# Tuning a nanobody against an archaeal NusA

The surface this nanobody covers combines a helical face with neighbouring strands and loops, and it mixes charged side chains with hydrophobic ones. It belongs to the probable transcription termination protein NusA from Candidatus Aenigmatarchaeota archaeon, and the sequence may be just one domain. Nothing here is measured: all structures and outcomes are computed predictions.

Target sequence: MTIRLNTEAIRIVALFEQITGVAVKDCITDNDSVYFLVEPKKLGLAIGKGGVTIKTLKKMLGREIKVFEYADTPQGLIKNLIPQAREIKINNDQAEIQVNFKDRAAVIGRGGKNINMVKEFLYRMFKIKDIRLR

Starting nanobody: QVQLVESGGGLVQAGGSLRLSCAASRSISGASRMGWYRQAPGKQRELVADISFYGSTDYADSVKGRFTIARDNAKNTAYLQMNSLKPEDTAVYYCNAKLVRRGDIELWGQGTQVTVSS

Here is the predicted structure of the unmutated complex.
């Protein structure tokens, strides 16, 4: 799948790759946060010992940073984006994700911020438009 | 309860333009996608365009290059700019917002008539 990034995201990805040495699969930005989707098995390199690399990036970008591993299946990507996911069912462009009731607020996030990020990555990577939390 | 308020429909000659607006009565920051579907008499409702919270768009093939969807998250509003309108675009246009709660929640507007005369 070919991902097209806007000019801001291209610059941010270049900086991230320069500092971490880790390739970025995709990047989502908003006013206060940057979300990176990185190549599998490279998350530790991107974060650095004691999180020092991510802390440096936070200072340079002035935004919160979250980093997730890419997976080549919708189920794998969902599990990486939502560690609380228990059972995942994919049917065409729909995903049903079981999470414990106590975890739903965290999965959704304040104002839906977390779930909107999750849905955006899933749409970009796998064309999944509909997500149900069960 | 969140409501979707639609505006901008009407009668226009072929080749003309209309701009539809859809505003939510409350914050719908949990809405992953907002957009429009349309339904002409005797036909099934079909997607026209939608846009994610982060700006990723999807368009029906029949409107690509003529319609542009945009979203202002701060105002909880989506806009559909419809240019180069054709009689085939005549339909009732329904705003839609998809929310994620315990399951999919869809909100629908009441619909606005768009009529394109030849």
């Amino acid at each position: 799948m070919t991902i097209r990034l806007n000019t801001e995201a291209i610059r941010i990805v270049a900086l991230f790759e320069q500092i971490t040495g880790v390739a970025v699969k995709d990047c989502i930005t908003d006013n206060d946060s940057v979300y990176f989707l990185v190549e599998p098995k490279k998350l530790g390199l991107a974060i650095g010992k004691g999180g020092v690399t991510i802390k440096t990036l936070k200072k340079m970008l002035g935004r919160e940073i979250k980093v997730f591993e890419y997976a080549d299946t919708p189920q794998g990507l969902i599990k990486n984006l939502i560690p609380q996911a228990r059972e995942i069912k994919i049917n065409n462009d729909q995903a049903e994700i079981q999470v414990n009731f106590k975890d739903r607020a965290a999965v959704i996030g304040r104002g839906g911020k977390n779930i909107n990020m999750v849905k955006e990555f899933l749409y970009r990577m796998f064309k999944i438009k509909d997500i149900r939390l069960r | 309860q969140v409501q979707l308020v639609e505006s901008g429909g009407g009668l226009v000659q072929a080749g003309g333009s209309l701009r539809l607006s859809c505003a939510a009565s409350r914050s719908i920051s949990g809405a992953s996608r907002m957009g429009w579907y349309r339904q002409a008499p005797g036909k099934q409702r079909e997607l026209v365009a939608d846009i994610s919270f982060y700006g990723s768009t999807d368009y029906a093939d029949s409107v690509k290059g003529r319609f542009t969807i945009a979203r202002d998250n701060a105002k909880n509003t989506a806009y559909l700019q419809m240019n180069s309108l054709k009689p085939e675009d005549t339909a009732v246009y329904y705003c839609n917002a998809k929310l994620v709660r315990r399951g999919d929640i869809e909100l629908w507007g009441q619909g606005t008539q768009v009529t394109v005369s030849s």

Residues are numbered sequentially along each chain, without an antibody numbering scheme. Edits are always in the binder, and each step is compared with the best design so far, called the working design.

## Step 1: Ser56→Ala

Is Ser56→Ala predicted to strengthen or weaken binding? Predicted to weaken it greatly.

Ser56 in CDR2 hydrogen-bonds to the target's Glu120 and rests against Tyr123, both in a helix. With alanine, the binder has no reliable placement. The edit removes only a hydroxyl, which suggests that the bond to Glu120 is an important anchor. Serine stays.

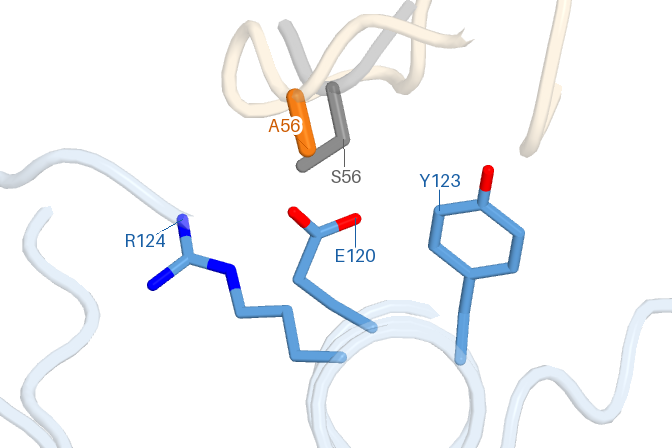
Ser56→Ala near Glu120, Tyr123 and Arg124, with the old side chain gray, the new one orange and target residues blue. Dashes in these pictures mark polar contacts in a single prediction; the discussion ignores those that don't recur across predictions.

## Step 2: Arg33→Gly and Tyr54→Phe

Can you tell whether Arg33→Gly with Tyr54→Phe improves or worsens predicted binding? Worsens it, by a wide margin.

Arg33 in CDR1 lies against the target's Lys129 despite their shared positive charge. Tyr54 in CDR2 covers the target's Ile28, Asn116, Met117 and Glu120. The variant cannot be docked with confidence. Glycine removes a whole side chain and phenylalanine a hydroxyl, and either loss could be responsible. Neither edit is kept.

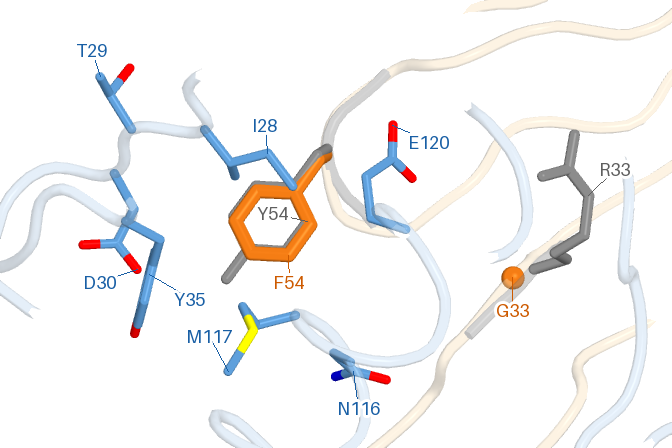
Tyr54→Phe and Arg33→Gly, with target residues including Ile28, Asn116, Met117 and Glu120.

## Step 3: Arg101→Val and Asp104→Trp

Is the variant with Arg101→Val and Asp104→Trp expected to be affinity-enhancing, affinity-reducing or neutral? Strongly affinity-reducing.

In CDR3, Arg101 only grazes the target's Ile108 and Leu133, while Asp104 leans on Arg132 and forms a salt bridge with it, close to the like-charged Asp130. No dependable complex emerges after the edits. Replacing a small acid with a bulky, neutral ring is the likelier cause, but this pair cannot establish that. Both are dropped.

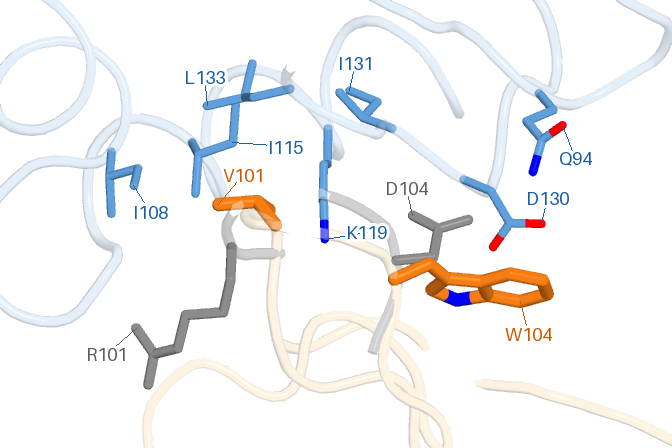
Asp104→Trp and Arg101→Val, with the target's Ile108, Lys119, Asp130 and Leu133 among the residues drawn.

## Step 4: Ser52→Glu and Asp104→Glu

Would Ser52→Glu with Asp104→Glu make a stronger or a weaker candidate? Weaker, the prediction suggests.

Position 52 in CDR2 trades its hydrogen bond to the target's Glu120 for a salt bridge with Lys119. Glu104 keeps its predecessor's charge but loses the hold on Arg132 and finds no lasting partner. The binder's Arg33 now bonds to the target's Asp130 and the backbone of Lys129, while approaching the positive Lys119. The new pairings apparently fail to repay the losses, and the working design is unchanged.

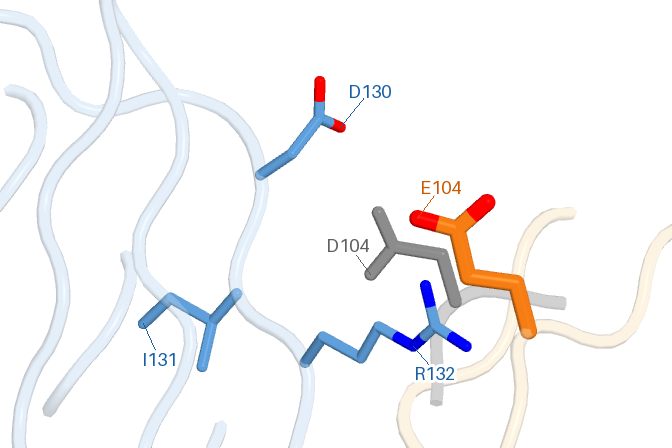
Asp104→Glu beside the target's Asp130, Ile131 and Arg132.

## Step 5: Val100→Phe

Is Val100→Phe predicted to strengthen or weaken binding? Predicted to strengthen it.

Val100 in CDR3 touches the target's Ile115, Lys119 and Leu133. Phenylalanine gives up Lys119 but reaches Ile108 and Ile131 as well as Ile115 and Leu133. The larger ring probably fills this hydrophobic hollow between helix and strand more completely.

Its neighbours adjust too. The binder's Arg102 gains a backbone-to-backbone hydrogen bond with Leu133, and Asp104 leaves Arg132 for a salt bridge with Lys119. Phe100 joins the working design.

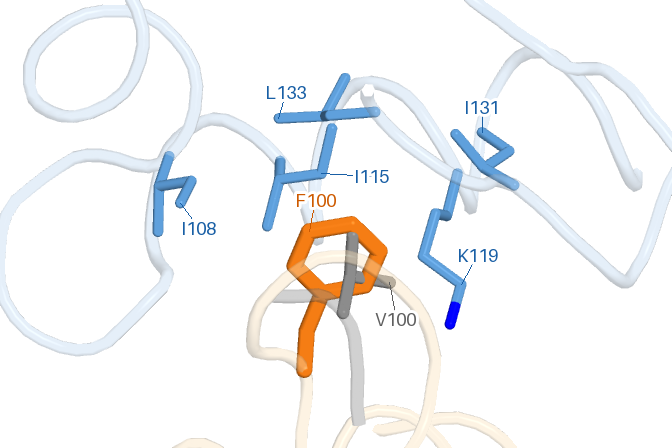
Val100→Phe among the target's Ile108, Ile115, Lys119, Ile131 and Leu133.

## Step 6: Asp50→Phe and Tyr54→Gln

Do Asp50→Phe and Tyr54→Gln together improve or worsen predicted binding? They worsen it severely.

Asp50 in CDR2 forms a salt bridge with the target's Lys129, and Tyr54 lies over Ile28, Met117 and Glu120. The variant's position on the target is uncertain. Phenylalanine cannot balance the lysine's charge, and glutamine lacks a broad, flat ring, so both edits are plausible causes. The original residues remain.

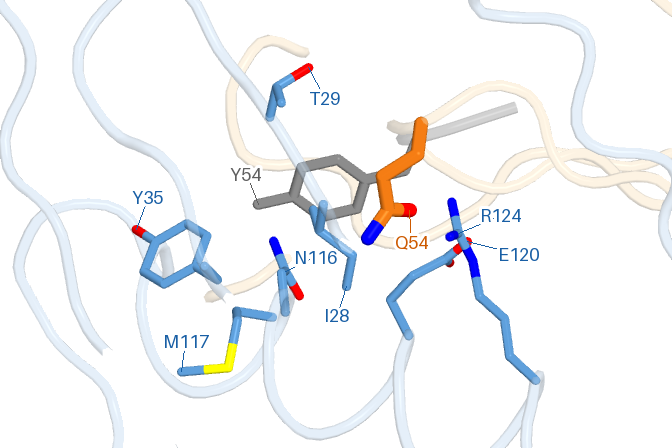
Tyr54→Gln overlaid on the working design's pose, near the target's Ile28, Met117 and Glu120.

## Step 7: Arg33→Asp and Arg101→Tyr

Should Arg33→Asp with Arg101→Tyr be classed as enhancing, reducing or neutral for predicted affinity? Reducing, and heavily so.

An acid at position 33 might seem a natural partner for the target's Lys129, and Arg101 merely brushes Ile108. Yet the variant finds no convincing fit, and the old contacts do not explain why. The binder's Asp50 and Asp58 already attend Lys129, so another acid may be one too many, though Tyr101 could equally be at fault. Both arginines stay.

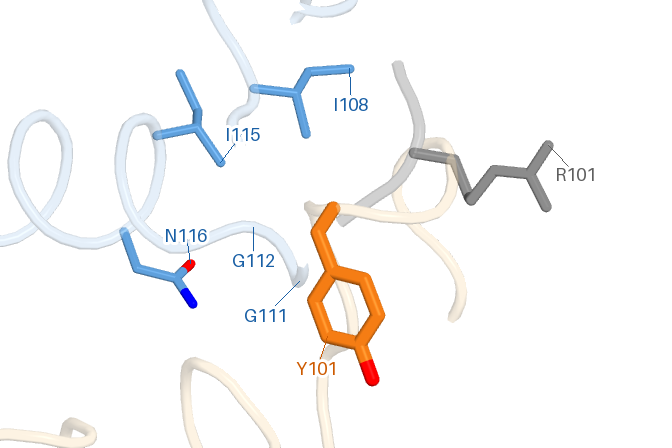
Arg101→Tyr overlaid on the working design's pose, near the target's Ile108, Gly111, Gly112 and Ile115.

## Step 8: Ser32→Asn and Arg102→Gly

Would Ser32→Asn with Arg102→Gly be a stronger or a weaker candidate? Stronger, according to the prediction.

Asn32 in CDR1 still rests against the target's Lys119, without the hydrogen bond that serine makes. Gly102 in CDR3 preserves the backbone bond to Leu133 and removes a positive charge from beside the target's Arg104. Relief of that repulsion is a reasonable explanation, although the edits are not tested apart. Both are carried forward.

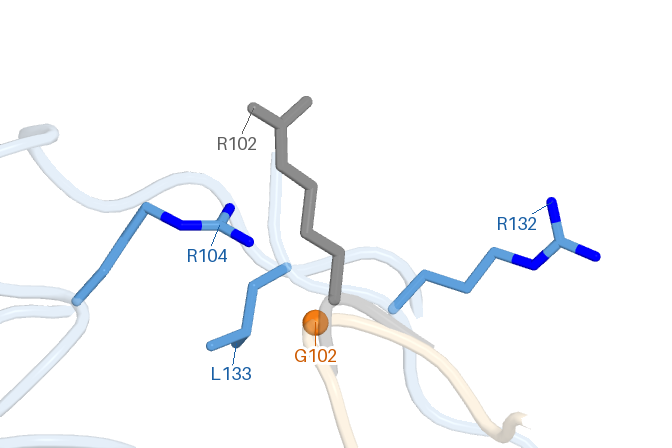
Arg102→Gly beside the target's Arg104, Arg132 and Leu133.

## Step 9: Ser29→Arg

Is Ser29→Arg predicted to strengthen or weaken binding? Neither; predicted binding stays about the same.

Position 29 in CDR1 only skims the target's Gly111, whether it holds serine or arginine. The long side chain probably points into solvent, where it neither helps nor hinders. The working design retains serine.

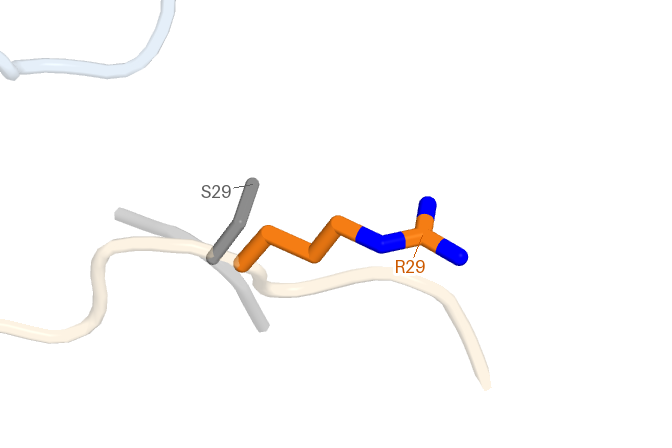
Ser29→Arg, with no target residue near enough to be drawn.

## Step 10: Tyr54→Ile and Asp104→Ser

Can you tell whether Tyr54→Ile with Asp104→Ser improves or worsens predicted binding? Worsens it greatly.

The binder settles in a different pose. Tyr54 covers the target's Ile28, Asn116 and Glu120, whereas Ile54 meets Ile10, Val13 and Asp26. Position 104 exchanges its salt bridge with Lys119 for a hydrogen bond to Glu39. Removing an anchor from each of two loops probably releases the original site, so the new contacts reflect displacement. Neither edit is adopted.

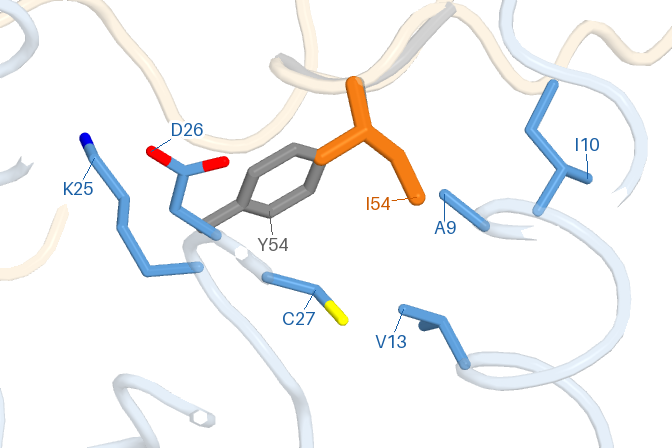
Tyr54→Ile near the target's Ile10, Val13 and Asp26, with the earlier binder overlaid on the variant's pose.

## Step 11: Gly103→Glu and Glu106→Asp

Is the variant with Gly103→Glu and Glu106→Asp expected to be affinity-enhancing, affinity-reducing or neutral? Affinity-enhancing.

Gly103 in CDR3 makes only glancing contact with the target's Ile131 and Arg132. Glutamate lies along Arg132 and forms a salt bridge with Arg134, supplying length and negative charge to a basic strand. Position 106 has no persistent target contact in either form. The contacts therefore point to Glu103, though an indirect effect of Asp106 cannot be excluded. Both enter the working design.

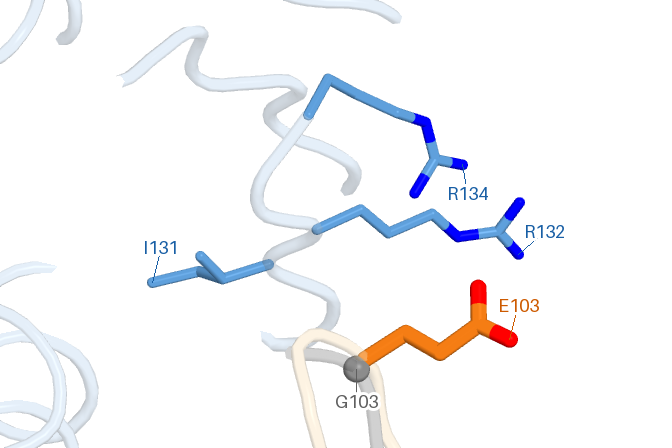
Gly103→Glu beside the target's Ile131, Arg132 and Arg134.

## Step 12: Ser52→Ile and Asp104→Asn

Would Ser52→Ile with Asp104→Asn make a stronger or a weaker candidate? Much weaker, the modelling suggests.

Isoleucine cannot reproduce Ser52's hydrogen bond to the target's Glu120. Asparagine keeps the shape of Asp104 and would ease repulsion from Asp130, but it lacks the charge that pairs with Lys119. No trustworthy binding arrangement results, and either lost interaction could account for that. Both edits are set aside.

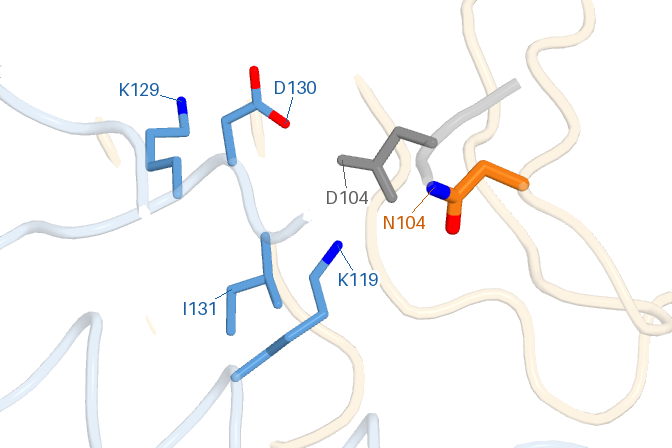
Asp104→Asn overlaid on the working design's pose, near the target's Lys119, Lys129 and Asp130.

## Step 13: Tyr54→Arg and Glu103→Pro

Are Tyr54→Arg and Glu103→Pro together predicted to strengthen or weaken binding? Predicted to weaken it sharply.

The variant has no well-defined position on the target. Arginine could in principle pair with the target's Glu120, but it may replace the ring's contact with Ile28 and Asn116 poorly. Proline removes the side chain that engages Arg132 and Arg134, and it also constrains the CDR3 backbone. Their effects cannot be separated, and neither is retained.

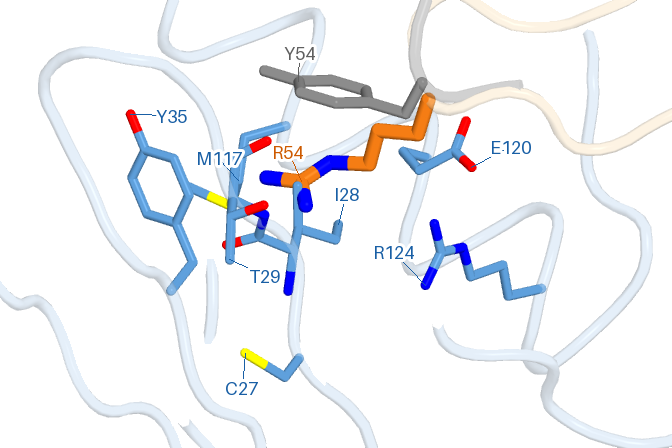
Tyr54→Arg overlaid on the working design's pose, near the target's Ile28, Met117, Glu120 and Arg124.

## Step 14: Asn32→Ser and Gly102→Arg

Do Asn32→Ser and Gly102→Arg improve or worsen predicted binding? They worsen it considerably.

This pair undoes step 8. Ser32 recovers its hydrogen bond to the target's Lys119, the backbone bond to Leu133 survives, and the binder's Glu103 even adds a salt bridge with Arg132. However, Arg102 again sits near the target's Arg104. That repulsion would fit both steps, although position 32 changes each time too. Asn32 and Gly102 stay.

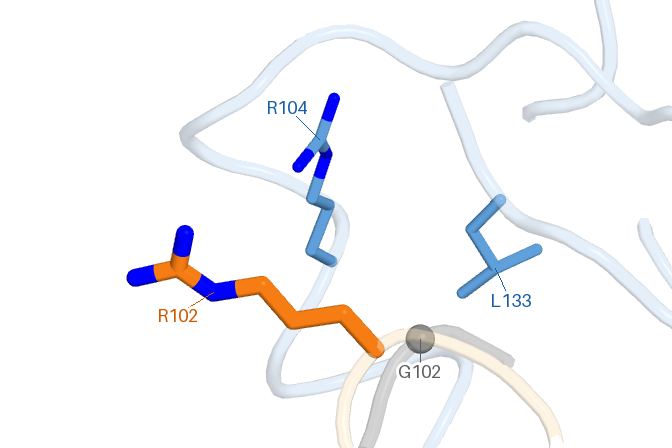
Gly102→Arg beside the target's Arg104 and Leu133.

## Step 15: Asp104→Trp

Is Asp104→Trp alone expected to enhance affinity, reduce it or leave it unchanged? Expected to reduce it drastically.

Aspartate pairs with the target's Lys119 while sitting near Asp130. With tryptophan, the complex cannot be modelled confidently. This edit stands alone, so the cost belongs to position 104, probably through lost charge, added bulk or both. It may also explain step 3, although the surrounding design differs. Asp104 remains.

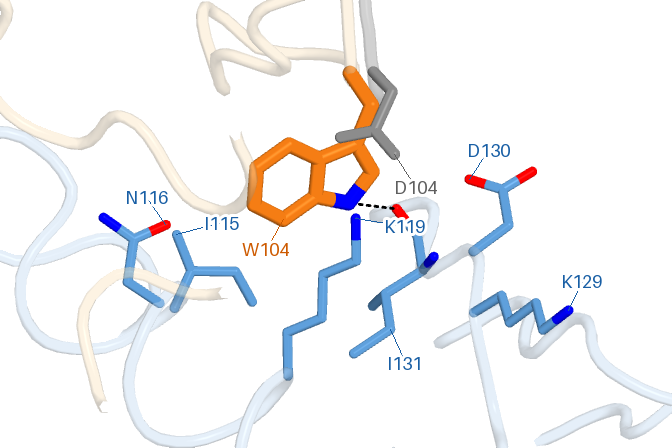
Asp104→Trp among the target's Ile115, Lys119, Lys129, Asp130 and Ile131.

## Step 16: Thr57→Asp and Gly102→Asp

Would Thr57→Asp with Gly102→Asp be a stronger or a weaker candidate? Weaker, by the prediction.

Asp102 keeps the backbone bond to the target's Leu133 and gains a salt bridge with Arg104, while the binder's Glu103 gains one with Arg132. In CDR2, position 57 trades a backbone hydrogen bond to the target's Tyr123 for a salt bridge with Arg4. These contacts do not readily explain the decline. The Tyr123 bond may matter, or position 102 may prefer glycine's flexibility to either charge. Neither edit is kept.

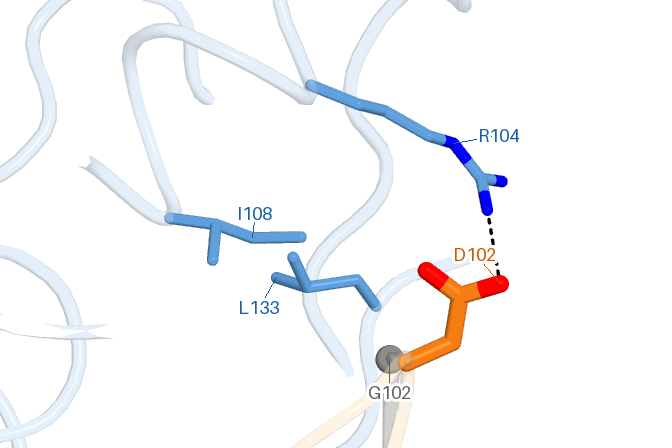
Gly102→Asp near the target's Arg104, Ile108 and Leu133.

## The resulting design

The best design overall comes from step 11 and carries Ser32→Asn, Val100→Phe, Arg102→Gly, Gly103→Glu and Glu106→Asp. It is predicted to bind far better than the starting nanobody, with a confidently modelled interface.

Final nanobody: QVQLVESGGGLVQAGGSLRLSCAASRSISGANRMGWYRQAPGKQRELVADISFYGSTDYADSVKGRFTIARDNAKNTAYLQMNSLKPEDTAVYYCNAKLFRGEDIDLWGQGTQVTVSS

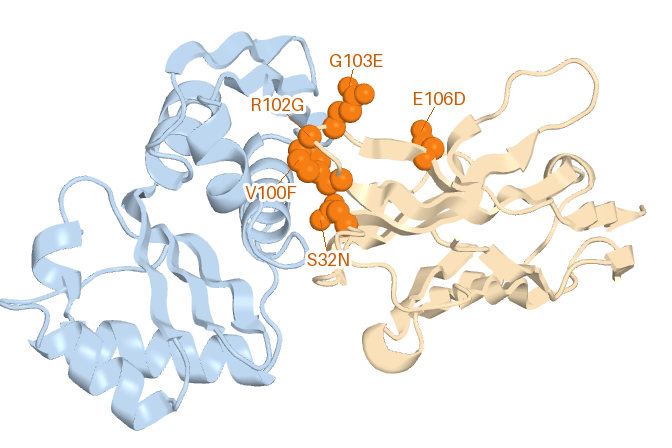
The whole final complex, with the target pale blue, the binder pale orange and the side chains that differ from the start as orange spheres.

## What this target wants from a binder

In CDR3, the predictions favor an aromatic ring at position 100, filling the hollow formed by the target's Ile108, Ile115, Ile131 and Leu133. They favor glycine at 102, whose backbone bonds to Leu133, glutamate at 103 for Arg132 and Arg134, and a short acid at 104 for Lys119.

In CDR2, they favor small hydroxyl side chains at 52 and 56 for the target's Glu120, tyrosine at 54 over Ile28 and Asn116, and aspartates at 50 and 58 for Lys129. Thr57 adds a backbone bond to Tyr123. In CDR1, the favored design sets Asn32 against Lys119 and Arg33 against Lys129, while position 29 tolerates arginine.

The firmest predicted warnings are against removing the hydroxyl at 56 and placing tryptophan at 104. Paired edits also argue against replacing Tyr54, Ser52 or Arg33, and against putting a positive charge near the target's Arg104. Extra salt bridges alone do not ensure a predicted gain, since several variants acquire them and still fare worse.